Substitutions in a nanobody against a Bacillales ester cyclase

The target is an ester cyclase from Bacillales: MSKRALVNRWFNEVFTKGDVNSLKEITAPDFVSHVPDHDFKGHDAFIKEFMEWYRKVFIDDEWTIDDYLEIDNKSVVRYTGYMTYKGGWFDIPSTDQRVKETGMMIIRFENGLIKEMWCEMSDLNLMHQLRPFN

The starting nanobody, numbered sequentially along its chain, is: EVKLVESGGGLVQPGGSLRLSCAASGFIFSDYLMGWYRQTPGKQRDLVADIVTEGLIRYGDSVKGRFTISRDNTKNTVYLQMNSLKPEDTAVYYCARGAVSIFSNKRYWGQGTQVTVSS

All structures and changes in binding described here are computed predictions, not measurements.

1. The first mutant combines V100N and F103Y in the binder's CDR3. Val100 rests against target Asp123, Leu124 and Met127, while Phe103 sits among target Phe15, Val35, Phe40, Phe50 and Met121. Predicted affinity is compromised, so the starting sequence remains the working design. The complex cannot be modelled reliably, but both substitutions put polar groups into largely hydrophobic surroundings, and either could be responsible.

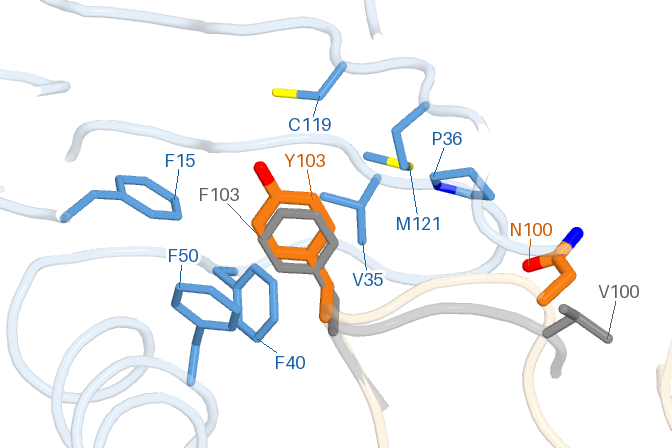
F103Y and V100N near target Phe15, Phe40, Phe50 and Met121, with old side chains gray, new ones orange and target residues blue. Only one of the repeated predictions is pictured each time, with dashes for its possible hydrogen bonds; a bond that most other predictions lack is treated as absent in the text.

2. N105V replaces a CDR3 asparagine that lies against target Trp53 and hydrogen bonds to the backbone of target Gly88 and Phe90. Against the working design, the predicted outcome is a large loss, and Asn105 stays. No dependable structure emerges. Valine's side chain cannot hydrogen bond, and its branching close to the backbone may also fit poorly beside this target loop.

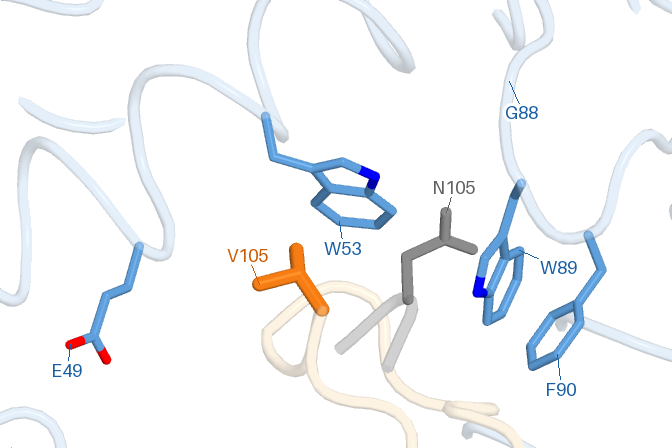
N105V beside target Trp53, Gly88, Trp89 and Phe90.

3. Next come Y32K in CDR1 and S101Y in CDR3. Tyr32 touches and hydrogen bonds to target Asp37; Ser101 bonds to target Asp123 and, through its backbone, to target Trp89. This sequence is predicted to bind more loosely and is set aside. Its placement on the target is uncertain. Tyrosine may be too large for the serine's space, and any attraction between lysine and Asp37 seems insufficient to compensate.

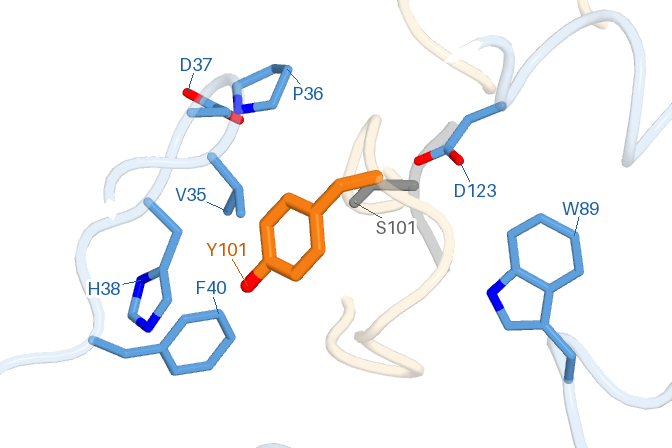
S101Y with target Pro36, Asp37, Trp89 and Asp123.

4. This mutant pairs I57L in CDR2 with G98W in CDR3. The backbone of Ile57 hydrogen bonds to target Asn134, and Gly98 only grazes target Phe90. The binder is expected to bind about as tightly as before, so neither is kept. Trp98 and binder Leu33 now lean on Phe90, but binder Arg107 stops doing so and the Asn134 bond disappears. Even with some additional contacts elsewhere, gains and losses appear to cancel.

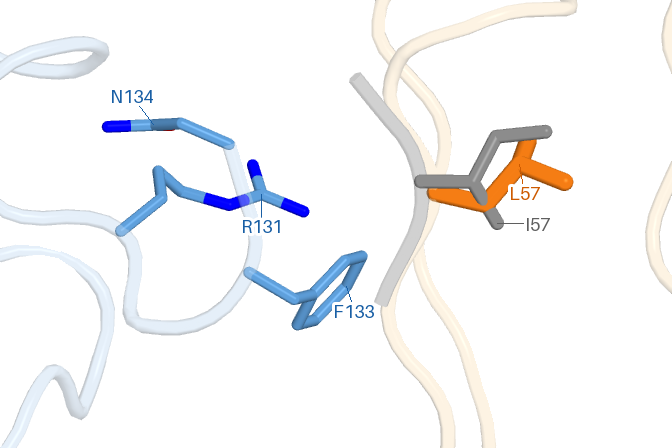
I57L near target Arg131, Phe133 and Asn134.

5. V52E changes a CDR2 valine that brushes Leu124 and Met127 on a target helix. Computed affinity drops, and the valine stays. There is no trustworthy model of the new contacts, but a carboxylate beside these nonpolar side chains would probably give up water without finding a partner.

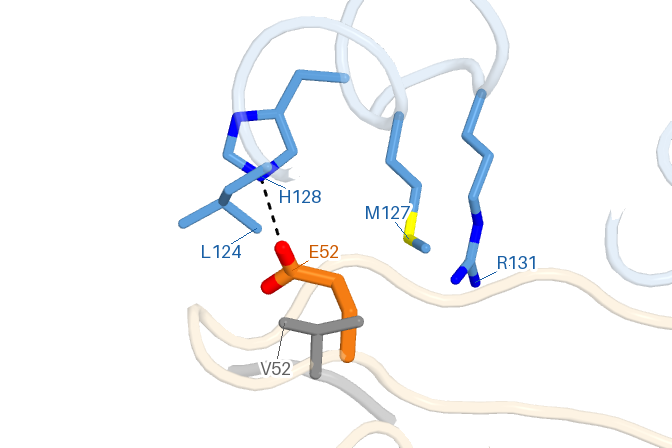
V52E facing target Leu124, Met127, His128 and Arg131.

6. Here S101Y is joined by R107V. Ser101 hydrogen bonds to target Trp89 and Asp123, while Arg107, further along CDR3, lies on target Phe90 and forms a salt bridge with target Asp91. The predicted result is a large loss, and the working design stands. No binding geometry can be assigned with confidence. Valine cannot make the salt bridge, which may compound crowding at position 101, though neither effect is isolated.

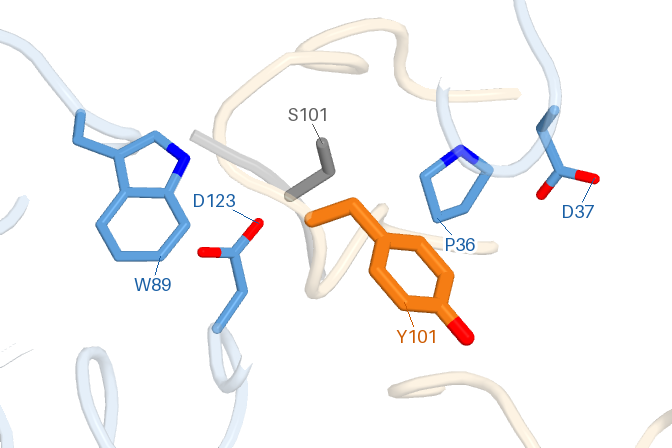
S101Y among target Pro36, Asp37, Trp89 and Asp123.

7. A99Y enlarges a CDR3 alanine that touches target Asp37. The mutant is predicted to bind more tightly and becomes the working design. Tyr99 keeps that contact and reaches target Pro36, probably helping because aromatic rings stack well against proline. Nearby, binder Tyr37 gains a hydrogen bond to target Asp91, and binder Val100 takes over from Ile102 in touching target Trp89.

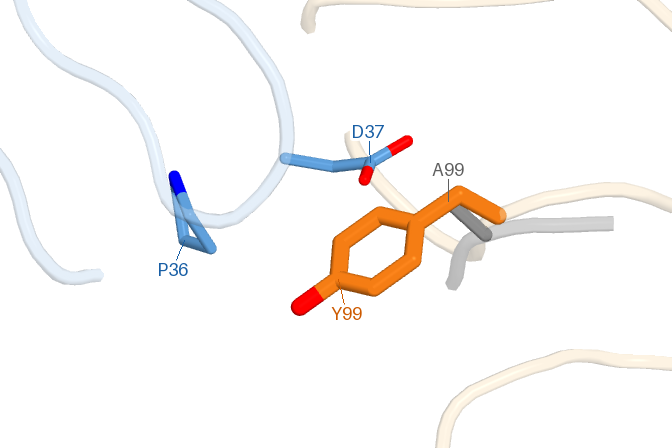
A99Y next to target Pro36 and Asp37.

8. G55D adds an acidic side chain in CDR2, where glycine makes only glancing contact with target Asn134. The binder is expected to hold on about as tightly, so Gly55 stays. Asp55 finds no consistent partner and presumably faces solvent. Elsewhere, binder Ile102 regains target Trp89, while packing against target Asp37 and Phe15 thins.

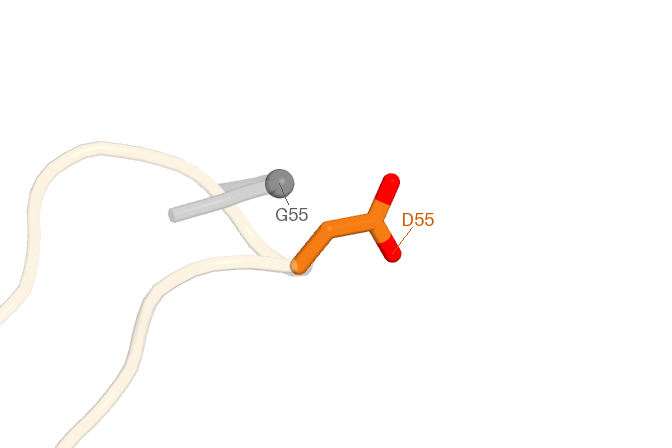
G55D, with no target residue close enough to be drawn.

9. Y32F and I102Q are tried together. Tyr32 hydrogen bonds to target Asp37, and Ile102 nestles among target Tyr54, Phe58, Glu101, Asp123 and Leu126. Predicted affinity is severely compromised, and both are dropped. Gln102 hydrogen bonds to Glu101 and Asp123 but leaves the hydrophobic neighbours, while Phe32 scarcely reaches Asp37. The new polar bonds probably cannot repay the lost packing, although the missing tyrosine hydroxyl may contribute too.

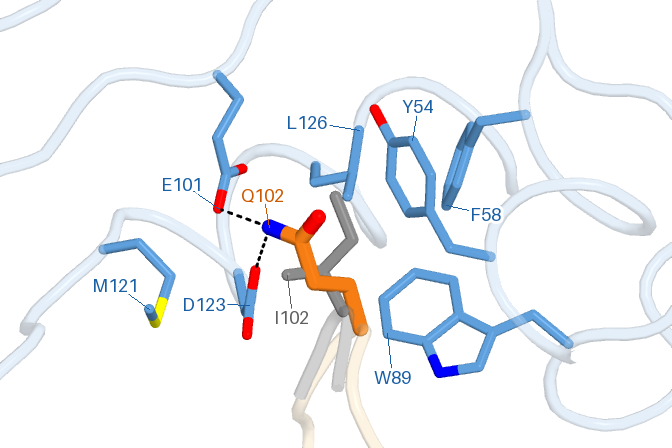
I102Q surrounded by target Tyr54, Phe58, Glu101, Asp123 and Leu126.

10. Y32L and L33F alter adjacent CDR1 residues, which contact target Asp37 and Met127 respectively. Compared with the working design, the prediction is a wash, and neither is adopted. Leu32 has no lasting target contact, Phe33 turns to target Phe90, and binder Ser101 loses its bond to target Asp123. Either those hydrogen bonds are worth little or the new aromatic contact offsets their loss.

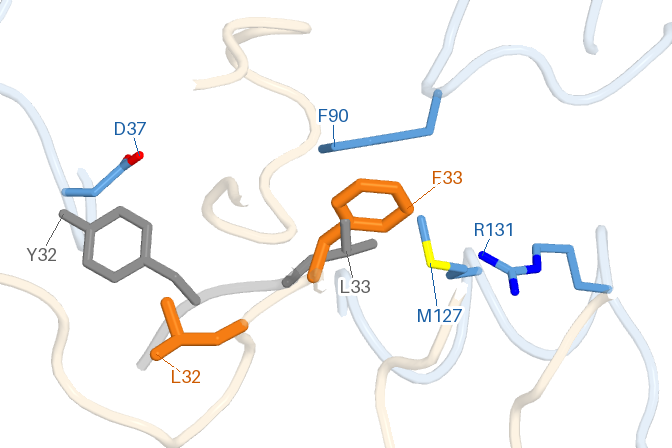
L33F and Y32L with target Asp37, Phe90 and Met127.

11. V52W and F103W introduce tryptophans where Val52 skims target Leu124 and Met127 and where Phe103 occupies the pocket around target Phe40 and Phe50. This sequence is predicted to bind far more loosely and is discarded. Both tryptophans gain packing, with Trp103 reaching target Phe46 and Cys119, but binder Leu33 loses Met127 and binder Tyr37 loses its bond to target Asp91. Bulk at one or both sites may push the rest of the interface out of place.

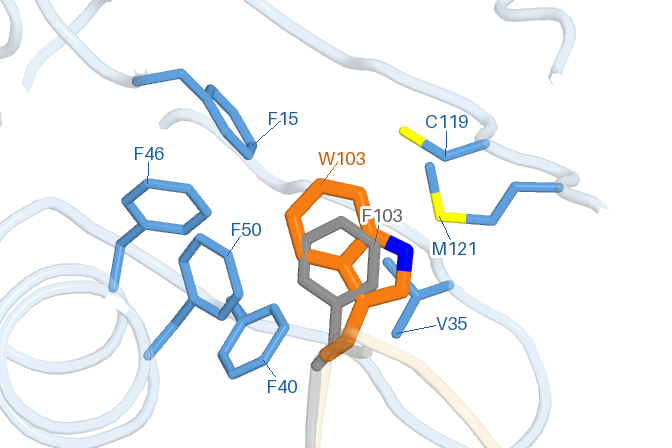
F103W among target Phe15, Phe40, Phe46, Phe50 and Cys119.

12. G55D returns alongside N105D. Gly55 lies just within reach of target Asn134; Asn105 touches target Trp53 and Trp89 and bonds to the backbone of target Gly88 and Phe90. With this pair, the binder is expected to bind more tightly, and both enter the working design. Asp55 now meets target Phe133, while Asp105 trades the Gly88 bond for packing against Phe90. Since G55D alone changes little, N105D is the likelier source, though the two may cooperate.

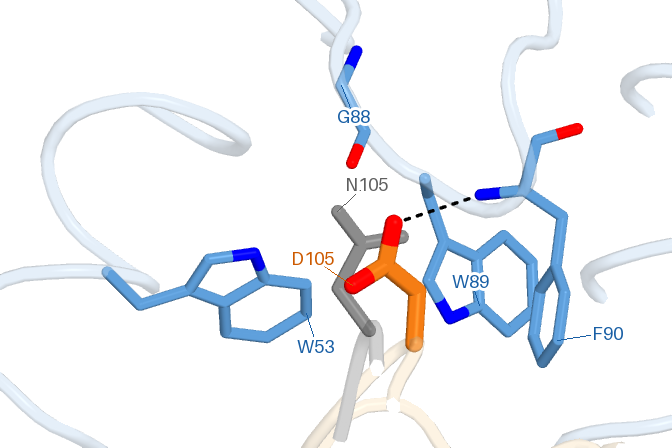
N105D beside target Trp53, Gly88, Trp89 and Phe90.

13. Y99V is combined with the reversion D105N. Tyr99 covers target Pro36 and Asp37, and Asp105 sits against target Trp53, Trp89 and Phe90. Modelled affinity falls, so Tyr99 and Asp105 remain. Val99 falls short of Pro36, and Asn105 recovers the Gly88 bond but gives up packing on Phe90. These losses seem to outweigh the gains, including a restored salt bridge from binder Arg97 to Asp37.

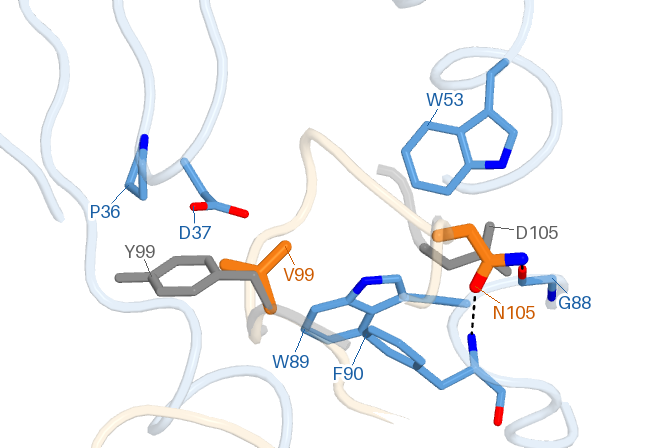
D105N and Y99V with target Pro36, Asp37, Trp53 and Phe90.

14. R58G in CDR2 is paired with F103W. Arg58 bonds to the backbone of target Phe90 and Asp91 and lies near the positive charge of target Arg131; Phe103 contacts target Val35, Phe40, Phe50 and Met121. The predicted outcome is a gain, and both are carried forward. Trp103 adds target Phe15, Phe46 and Cys119, while Gly58 only grazes Arg131. A fuller pocket, less charge repulsion or both may explain it. This also suggests that V52W was the trouble in mutant 11, though the backgrounds differ.

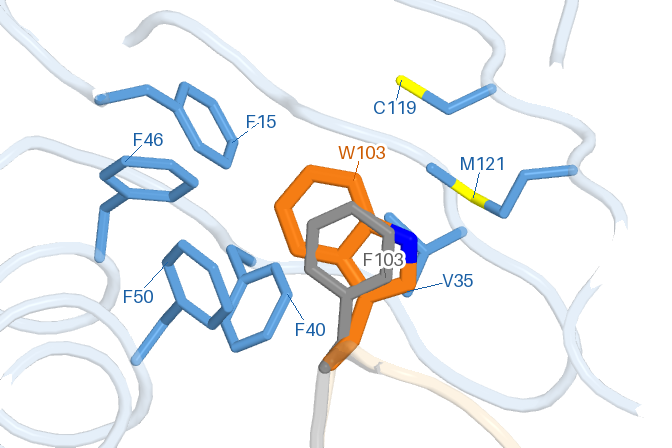
F103W with target Phe15, Val35, Phe46, Cys119 and Met121.

15. S101N lengthens a residue whose backbone hydrogen bonds to target Trp89. The mutant is predicted to bind more loosely, so serine is retained. Asn101 keeps that bond and presses on target Asp123, while neighbouring binder Ile102 loses target Tyr54. The larger side chain may nudge CDR3 out of position, which would also fit both S101Y mutants.

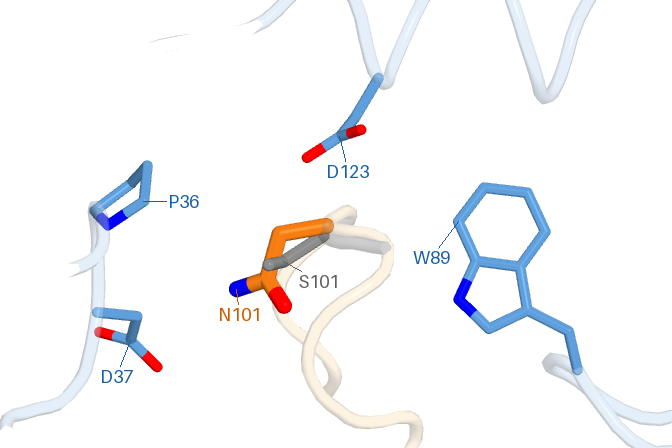
S101N near target Asp37, Trp89 and Asp123.

16. D55L and D105T replace the aspartate touching target Phe133 and the one against target Trp53, Trp89 and Phe90. The binder is expected to bind less tightly, and both aspartates stay. Leu55 still reaches Phe133, but Thr105 keeps only Trp53, and some packing elsewhere slips. Position 105 is the likelier cause, since threonine branches like the valine in mutant 2, but D55L cannot be excluded.

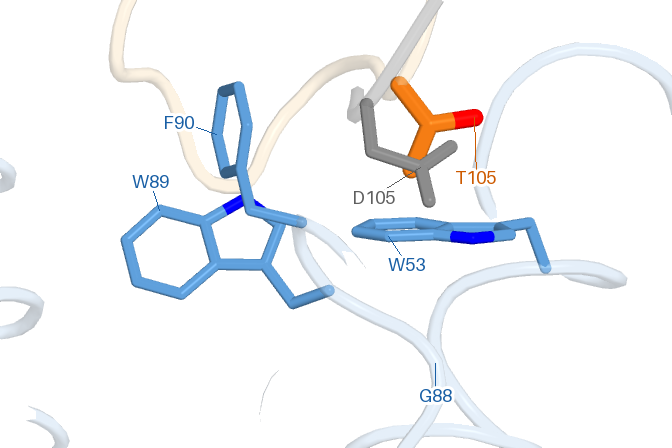
D105T beside target Trp53, Trp89 and Phe90.

17. Y99W and V100H enlarge consecutive CDR3 residues. Tyr99 lies over target Pro36 and Asp37, and Val100 fits between target Trp89, Asp123, Leu124 and Met127. Predicted affinity falls sharply, leaving the working design unchanged. Without a reliable complex, the cause is tentative: histidine may be too bulky or polar for the valine's niche, and tryptophan may add crowding.

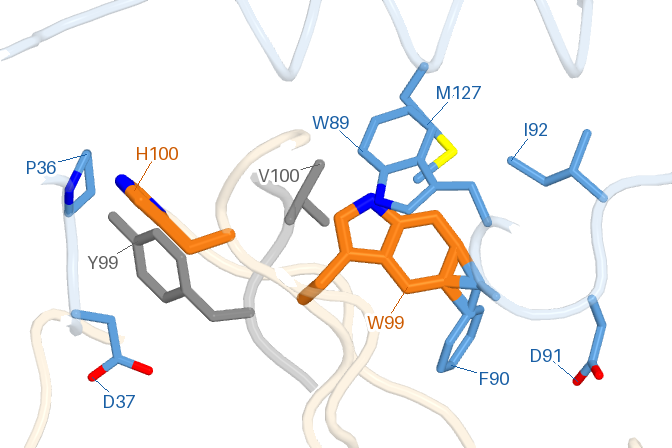
Y99W and V100H with target Pro36, Asp37, Trp89 and Met127.

18. Y99V now accompanies W103F. Tyr99 contacts target Pro36 and Asp37, while Trp103 spans the target's hydrophobic pocket. Relative to the working design, the computed outcome is a loss, and neither is kept. Val99 gives up Pro36, and Phe103 no longer reaches target Phe15, Phe46 or Cys119. Reduced packing at either site could account for it.

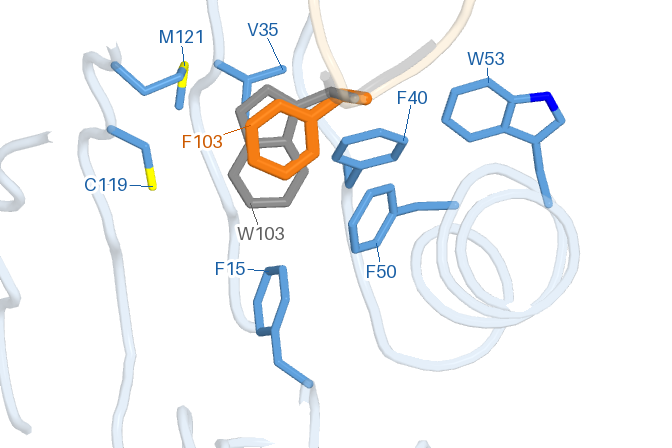
W103F among target Phe15, Phe40, Phe50, Cys119 and Met121.

The best design overall is mutant 14, which carries G55D, R58G, A99Y, F103W and N105D. It has a confidently modelled interface and is predicted to bind far more tightly than the start.

Its sequence is: EVKLVESGGGLVQPGGSLRLSCAASGFIFSDYLMGWYRQTPGKQRDLVADIVTEDLIGYGDSVKGRFTISRDNTKNTVYLQMNSLKPEDTAVYYCARGYVSIWSDKRYWGQGTQVTVSS

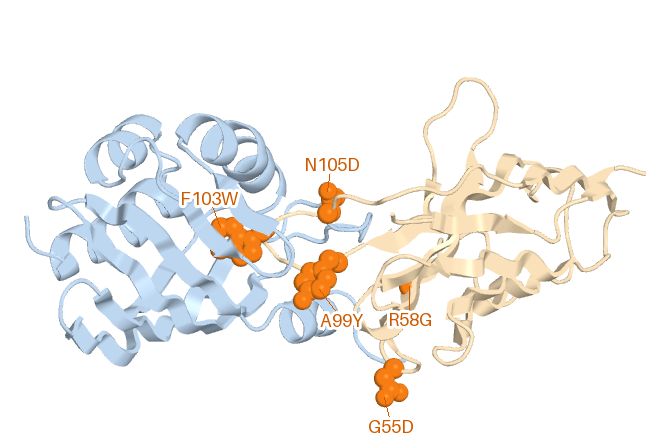
The final complex, with the target pale blue, the binder pale orange and side chains that differ from the start as orange spheres.

For this target, the predictions favor an interface carried by CDR3. They prefer tyrosine at binder position 99 to cover target Pro36, compact hydrophobic residues at 100 and 102, and a small serine between them. Tryptophan at 103 fills the phenylalanine-rich pocket, although its benefit is never separated from other substitutions. Aspartate is the preferred residue at 105, against target Trp53, Trp89 and Phe90.

Around that core, the favored design pairs binder Arg107 with target Asp91 and binder Asp50 with target Arg131, with no competing positive charge at 58. Binder positions 32, 55 and 57 appear more forgiving. The predictions argue against enlarging 101, placing valine or threonine at 105, or putting glutamate at 52. On the less direct evidence of paired substitutions, they also disfavor bulk at 52 and polar side chains at 100 or 102.